# Reshaping an antibody against the Trp operon repressor

The target was the Trp operon repressor of an unclassified gammaproteobacterium.

Target sequence: MSVANAKEVKEFTELCINAKNPRLITLLFNLFFTHEELENLSLRVSIVSELIKKEKTQREIAKHLNVSIAKISRGSNELKRTDKKLLAYLESHLHCK

Starting antibody Fv: VH: QVQLVQSGAEVKKPGASVKVSCKASGYAFERRFIHWVRQAPGQGLEWIGKILAFFDAIHFNQKFEDRATLTVDRSTSTVYMELSSLRSEDTAVYYCAKLTDRGKMYWGQGTTVTVSS VL: DIQMTQSPSSLSASVGDRVTITCRTSGNINNRLAWYQQKPGKAPKLLIYNANNLADAVPSRFSGSGSGTDYTLTISSLQPEDFATYYCQHNNDYDTTFGGGTKVEIK

Structure prediction before any mutation:
């Protein structure tokens, strides 16, 4: 596994920002990610949303999302290491629907 | 608890279309691929295609690409599989299914589609 | 498209027997292979994923092995509840294919 080159990551970021269209962003994701990666990404969004919401225990989240407790624990640990500006952003923009 | 509830049995004539629904509980439906599999009487399992609603990612078995359509109604957590230009060999039980990361497979109850003249 | 050839199509065995079912693929599938059990009138049940990983709540007498184009499901000591039809399944990132099935019957 190699670390992504900063230039290529910047290019992907600019593609997403400049798309300005949810459908086009969806098409970009379908092109650049495998189906397994997309499924994992969709699940991680749900895990992060539940953890930030802080309405359920980790075991309750695992049951609610029908995922292993190991995935919830890993998500919780990653959130502890997350930049505070990103956490504030997520808290104001993510919600469980 | 995850449940996949499918629409009822259908009887169709050759050349018609059938649309089978698969209603799921919760957002788990949108976050995992829902697969469609059929089984003709006395025959094995045949994969039709899959959809991940969260990203509108859809893929079909090449055999069905020209005749199958997968759609989603997010407000009712329902996936639809439509098969057009039906033939007698399309007579089968149609299943929707999903696999969790704990290795547990959830299957719908199956929908019997009979194509006869 | 990957073709899946499952053998045998049926077999007869006694309780306690070691049963081996094989699945050959037309190209290398990099261990992206699953095994399913199906009893009459029931939906299939996952046994093995990624060639050799046992699914939750599946008895340890089931095991998967193989690589490349040749894969094997083994039941080390057949039990009465194991009489069923077994399917191999390949999924790469986009495609999914089932083998033709192997019916395991009591002798």
């Amino acid at each position: 596994m190699s670390v992504a080159n900063a230039k290529e990551v910047k290019e992907f970021t600019e593609l997403c920002i400049n798309a300005k269209n949810p459908r086009l962003i969806t098409l970009l994701f379908n092109l650049f990610f495998t189906h397994e990666e997309l499924e994992n990404l969709s699940l991680r969004v749900s895990i992060v949303s539940e953890l930030i919401k802080k309405e359920k225990t980790q075991r309750e989240i695992a049951k609610h999302l029908n995922v292993s407790i190991a995935k919830i624990s890993r998500g919780s640990n990653e959130l502890k290491r997350t930049d505070k500006k990103l956490l504030a952003y997520l808290e104001s923009h993510l919600h469980c629907k | 608890q995850v449940q996949l509830v499918q629409s009822g049995a259908e009887v169709k004539k050759p050349g018609a279309s059938v649309k089978v629904s698969c209603k799921a509980s919760g957002y788990a439906f949108e976050r995992r691929f829902i697969h469609w599999v059929r089984q003709a009487p006395g025959q094995g399992l045949e994969w039709i295609g899959k959809i991940l609603a969260f990203f509108d990612a859809i893929h079909f078995n090449q055999k069905f690409e020209d005749r199958a359509t997968l759609t989603v109604d997010r407000s009712t957590s329902t996936v639809y599989m439509e098969l057009s230009s039906l033939r007698s060999e399309d007579t089968a039980v149609y299943y929707c299914a999903k696999l969790t990361d704990r290795g547990k497979m959830y299957w719908g109850q199956g929908t019997t589609v009979t194509v006869s003249s | 498209d990957i073709q899946m050839t499952q053998s045998p199509s049926s077999l007869s065995a006694s309780v306690g027997d070691r049963v081996t079912i094989t699945c050959r693929t037309s190209g290398n599938i990099n261990n992206r292979l699953a095994w399913y059990q199906q009893k009459p009138g029931k939906a299939p049940k996952l046994l093995i994923y990624n060639a050799n990983n046992l699914a939750d709540a599946v008895p340890s007498r089931f095991s998967g092995s193989g690589s490349g184009t040749d894969y094997t499901l083994t039941i080390s000591s057949l039990q009465p509840e194991d009489f069923a039809t077994y399917y191999c399944q390949h999924n790469n990132d986009y495609d999914t294919t089932f083998g033709g099935g192997t019916k395991v019957e009591i002798k």

The site was largely helical, running from Thr26 to Ser46, with a second patch from His64 to Lys71. Numbering is sequential along each chain; antibody residues carry VH or VL, and unprefixed residues are the target's. All structures and changes in binding came from computation, not experiment.

## VH Tyr27→Arg + VH Phe55→Leu

Computed binding fell sharply, and the starting antibody remained the working design. VH Tyr27 had rested against Ser46, His64 and Leu65, and VH Phe55 against Phe29, Leu38, Leu41 and Ser42. The variant could not be placed reliably; losing either ring from these fairly hydrophobic surfaces might have been responsible.

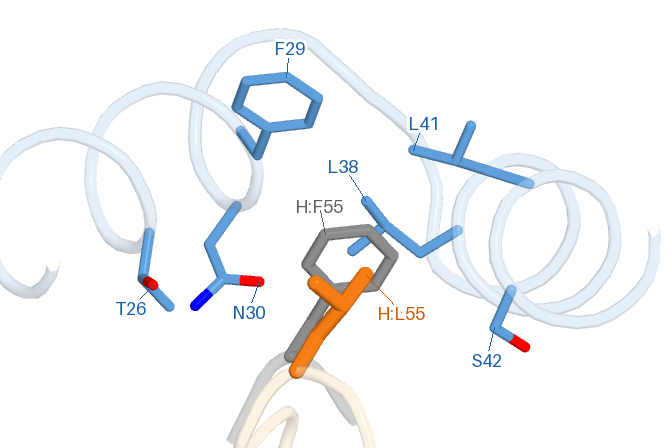
VH Phe55→Leu near Phe29, Leu38 and Leu41, with the old side chain gray, the new one orange and target residues blue. Throughout, dashed lines are the polar contacts of just the one model drawn; the text goes by what most predictions agree on, which may be fewer bonds.

## VH Ala28→Pro + VH Arg31→Tyr

This pair outperformed the start in silico and became the working design. Proline reached Leu65, which alanine had not held, and may have stiffened CDR-H1. Tyrosine lay against Ser42 and Ser46, where arginine had made hydrogen bonds. VH Lys98 also gained a hydrogen bond to Asn66. The credit cannot be divided between the replacements.

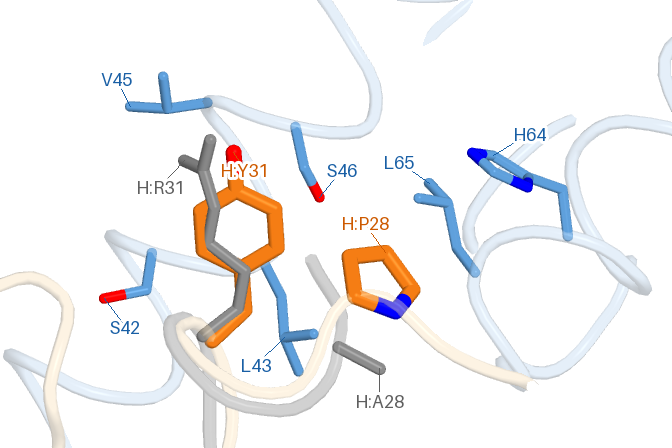
VH Ala28→Pro + VH Arg31→Tyr near Ser42, Ser46 and Leu65.

## VH Lys50→Leu + VH Tyr106→Ser

By the model, this variant was less likely to bind, and it was dropped. Leucine only grazed His35, against which lysine had lain, and serine lost tyrosine's faint touch on Asn66. VH Lys98 also let go of Asn66, and VH Arg102 of Ser68, suggesting a loosened CDR-H3.

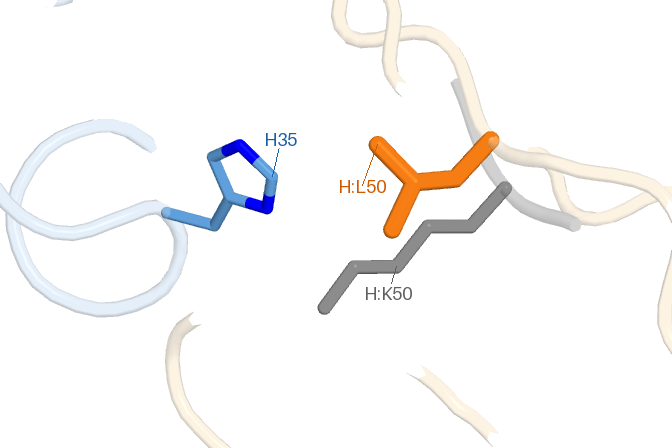
VH Lys50→Leu beside His35.

## VH Phe33→Arg

Computed binding dropped steeply. The ring in CDR-H1 had lain across His35 and Glu39, while its backbone hydrogen-bonded to Glu39. Arginine might seem suited to the nearby glutamates, but no credible complex emerged, so the ring's shape probably mattered more than charge.

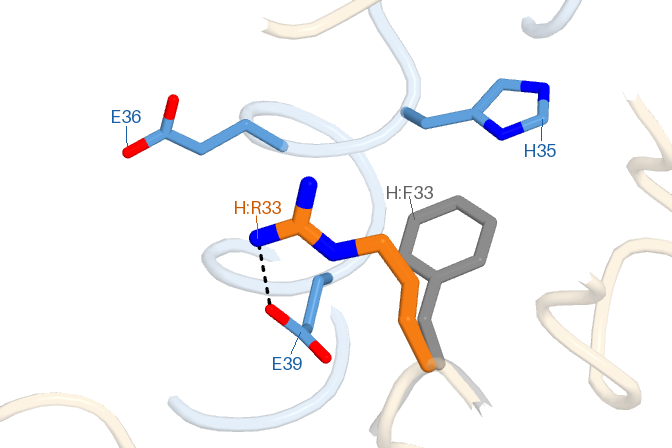
VH Phe33→Arg near His35, Glu36 and Glu39.

## VH Leu52→Phe + VL Tyr94→Thr

The pair underperformed badly in silico. VH Leu52 had fitted against Leu38 and Glu39, and VL Tyr94 against His35. With no dependable structure, crowding by the larger residue and lost coverage by the smaller both remained possible explanations.

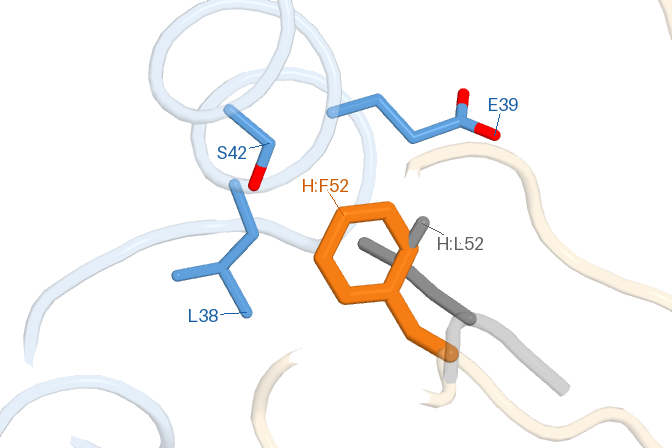
VH Leu52→Phe near Leu38, Glu39 and Ser42.

## VH Tyr31→Thr + VH Arg102→Asn

Computed binding held about level, and the step was not kept. Threonine stayed against Ser42, with a backbone hydrogen bond, but no longer reached Ser46. Asparagine gave up arginine's contact with Ser68. Neither large side chain appeared essential.

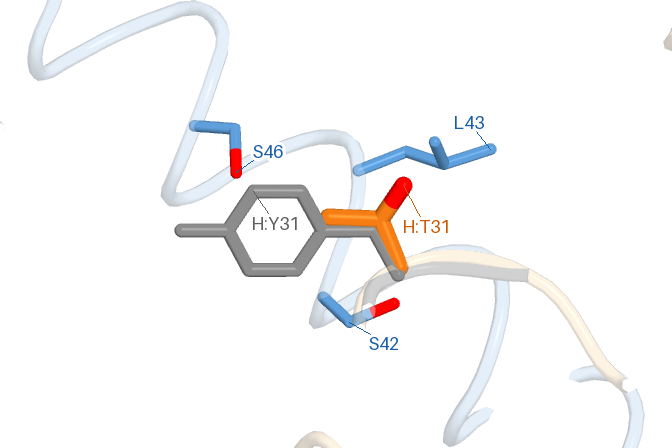
VH Tyr31→Thr near Ser42, Leu43 and Ser46.

## VH Ala57→Phe

The model found this variant about as likely to bind, so alanine stayed. The new ring in CDR-H2 settled against Asn30, His35 and Leu38, which alanine had only brushed. However, VH Phe55 lost its backbone hydrogen bond to Asn30, perhaps cancelling the gain.

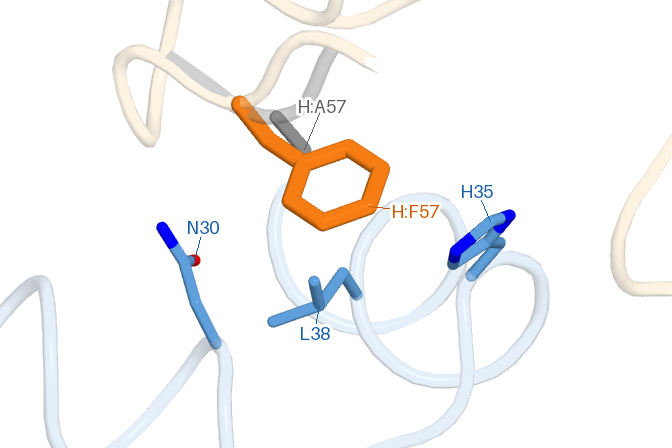
VH Ala57→Phe near Asn30, His35 and Leu38.

## VH Lys50→Asn

This replacement performed much like the working design in silico and was set aside. Asparagine scarcely reached His35, but VH His59 formed a hydrogen bond to it, possibly compensating. Lysine was thus dispensable, and the earlier loss may have come from leucine specifically or from VH Tyr106→Ser.

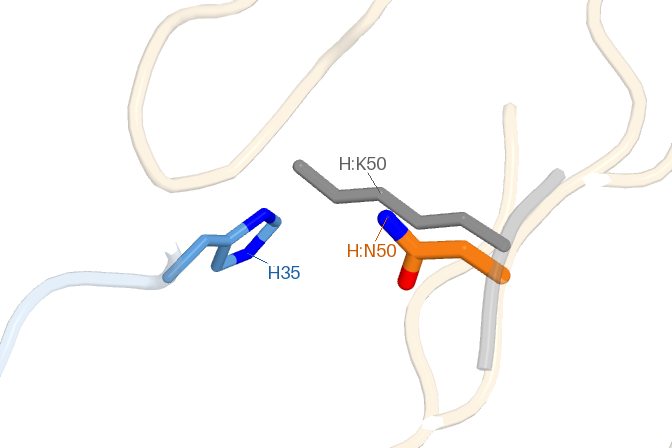
VH Lys50→Asn beside His35.

## VH Phe33→Lys

Computed binding went down heavily. Lysine kept the backbone hydrogen bond to Glu39 and added a salt bridge, yet abandoned His35. VH Phe54 and VH Phe55 also slipped off Ser42, and VH Tyr31 off Ser46. An ion pair apparently could not substitute for a ring that helped seat its neighbours.

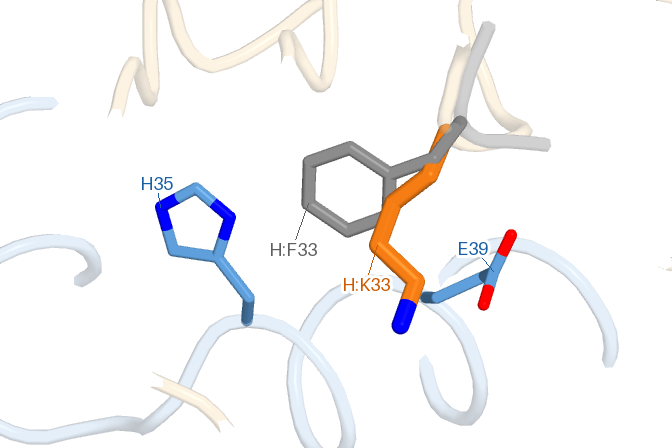
VH Phe33→Lys near His35 and Glu39.

## VH Asp101→Gln

The variant underperformed in silico. Aspartate in CDR-H3 had touched Val67 and Lys71 and hydrogen-bonded to both the backbone and side chain of Ser68. Glutamine bonded to Asn40 instead, and neighbouring contacts with Asn66 and Ser68 disappeared. A short, charged acceptor seemed better suited to this target loop.

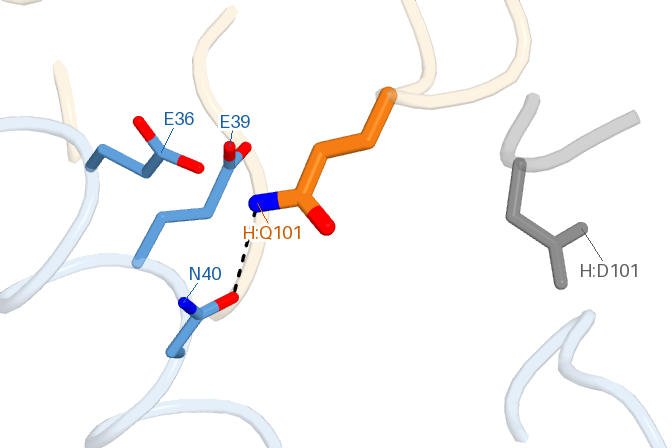
VH Asp101→Gln near Glu36, Glu39 and Asn40, with the old binder laid onto the new pose.

## VH Lys98→Asn

Computed binding hardly moved, and lysine was retained. The shorter asparagine lost the hydrogen bond to Asn66, which therefore seemed to contribute little. Elsewhere, VH Ala57 met His35 while VH Arg32 eased away from Glu39.

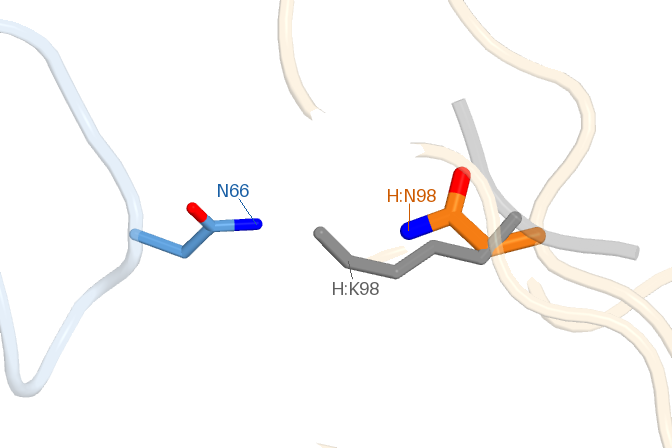
VH Lys98→Asn beside Asn66.

## VH Leu52→Phe + VH Asp101→Asn

These replacements made binding far less likely, by the model, and left no trustworthy structure. Asparagine preserved aspartate's size but removed the charge near Ser68 and Lys71. Phenylalanine again added bulk beside Leu38 and Glu39; its recurrence made it a suspect, though it was not tested alone.

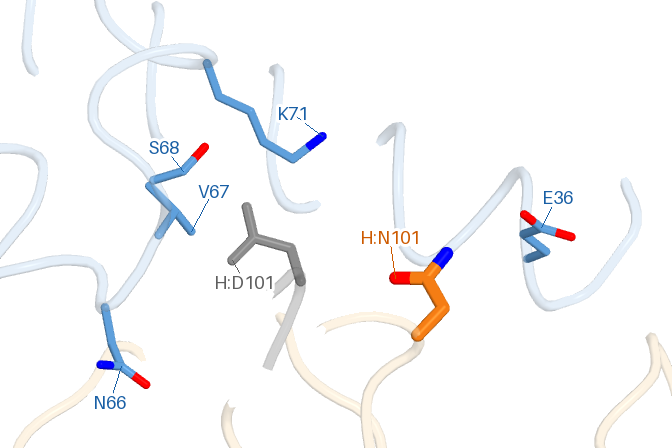
VH Asp101→Asn near Val67, Ser68 and Lys71, with the variant laid onto the earlier design's pose.

## VH Arg32→Gln

Computed binding went up, and this became the working design. Arginine had formed a salt bridge with Glu39. Glutamine instead lay against Leu43 and hydrogen-bonded to the backbone of Leu65, while VH Tyr31 gained a backbone bond to Ser42. A shorter, neutral side chain may have fitted better between the two patches.

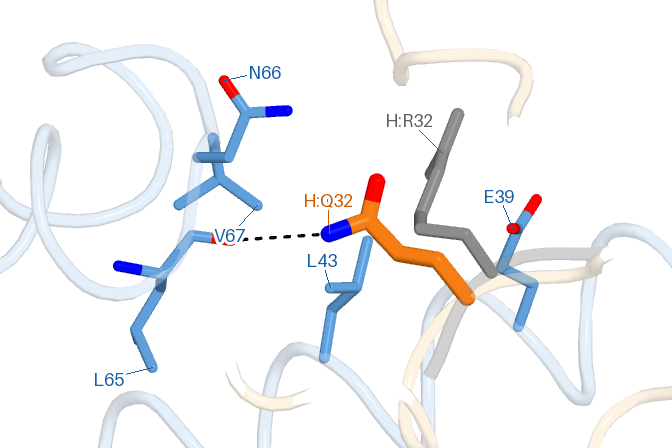
VH Arg32→Gln near Glu39, Leu43 and Leu65.

## VH Pro28→Val + VH Leu52→Val

The pair fell far behind in silico and could not be positioned with confidence. Proline had rested on His64 and Leu65, and leucine on Leu38 and Glu39. Valine might have relaxed CDR-H1 at the first position or fallen short of the helix at the second.

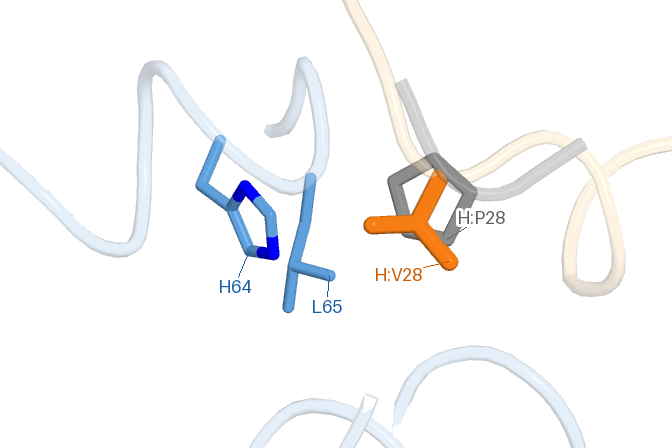
VH Pro28→Val near His64 and Leu65.

## VL Ile29→Val + VL Thr96→Tyr

By the model this pair was more likely to bind, and it was carried forward. Neither position, in CDR-L1 and CDR-L3 respectively, held the target before or afterwards, so direct contacts did not explain the gain. The loops may have resettled: VH Asp101 formed a salt bridge with Lys71, VL Asp93 met Glu36, and contacts around His35 rearranged.

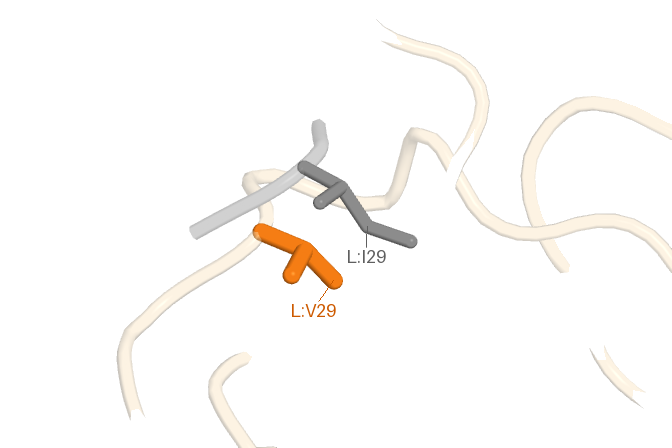
VL Ile29→Val, with no target residue close enough to be drawn.

## VH Phe55→Ser

Computed binding plunged, and no convincing complex formed. Small, polar serine could hardly have covered the surface of Phe29, Leu38 and Leu41 as phenylalanine had. This lone replacement pointed to the ring as a hydrophobic anchor, consistent with the earlier pair containing leucine.

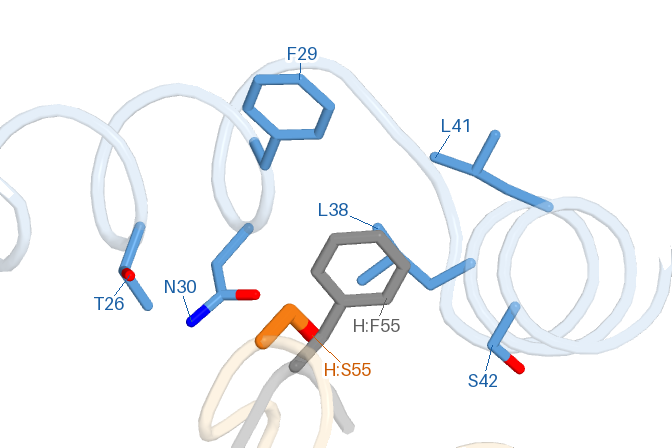
VH Phe55→Ser near Phe29, Leu38, Leu41 and Ser42.

## VH Phe33→Leu + VL Tyr94→Phe

This step underperformed severely in silico, with no reliable placement. Both original residues had flanked His35. Leucine removed the ring over His35 and Glu39, while phenylalanine removed the hydroxyl that probably made VL Tyr94's hydrogen bond to the His35 backbone. Either loss could have mattered.

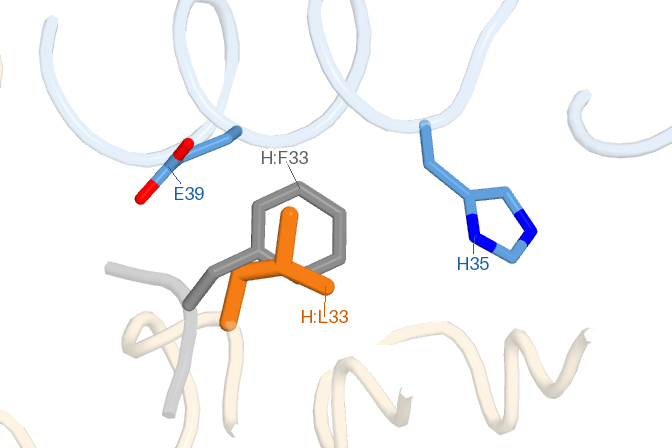
VH Phe33→Leu near His35 and Glu39.

## What this target wants from a binder

The best design carried VH Ala28→Pro + VH Arg31→Tyr + VH Arg32→Gln + VL Ile29→Val + VL Thr96→Tyr. It far outperformed the start in silico, although its predicted interface was only moderately certain.

Final sequence: VH: QVQLVQSGAEVKKPGASVKVSCKASGYPFEYQFIHWVRQAPGQGLEWIGKILAFFDAIHFNQKFEDRATLTVDRSTSTVYMELSSLRSEDTAVYYCAKLTDRGKMYWGQGTTVTVSS VL: DIQMTQSPSSLSASVGDRVTITCRTSGNVNNRLAWYQQKPGKAPKLLIYNANNLADAVPSRFSGSGSGTDYTLTISSLQPEDFATYYCQHNNDYDYTFGGGTKVEIK

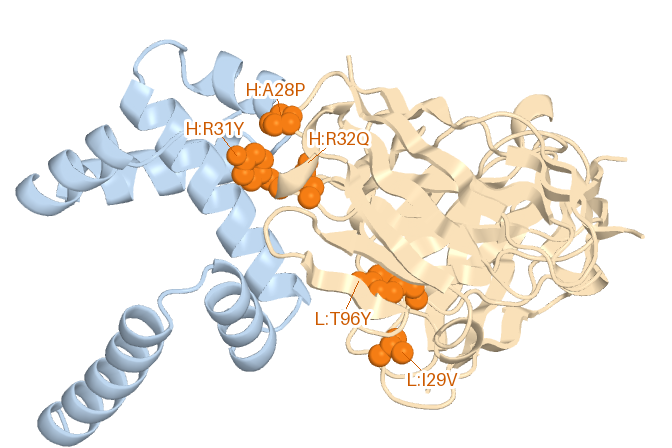
The whole final complex, with the target pale blue, the binder pale orange and side chains that differ from the start as orange spheres.

The predictions favored aromatic rings at VH Phe33, over His35 and Glu39, and at VH Phe55, against Phe29, Leu38 and Leu41. They also favored the short, acidic VH Asp101 beside Ser68 and Lys71, and neutral VH Gln32 by Leu43. VH Pro28, VH Leu52, VL Tyr94 and the two new VL residues looked worth keeping, though that evidence came only from paired replacements.

VH positions 31, 50, 57, 98 and 102 tolerated some change. The predictions argued against shrinking the anchoring rings, neutralizing VH Asp101, or placing positive charge at VH 32 or VH 33 simply to pair with Glu39.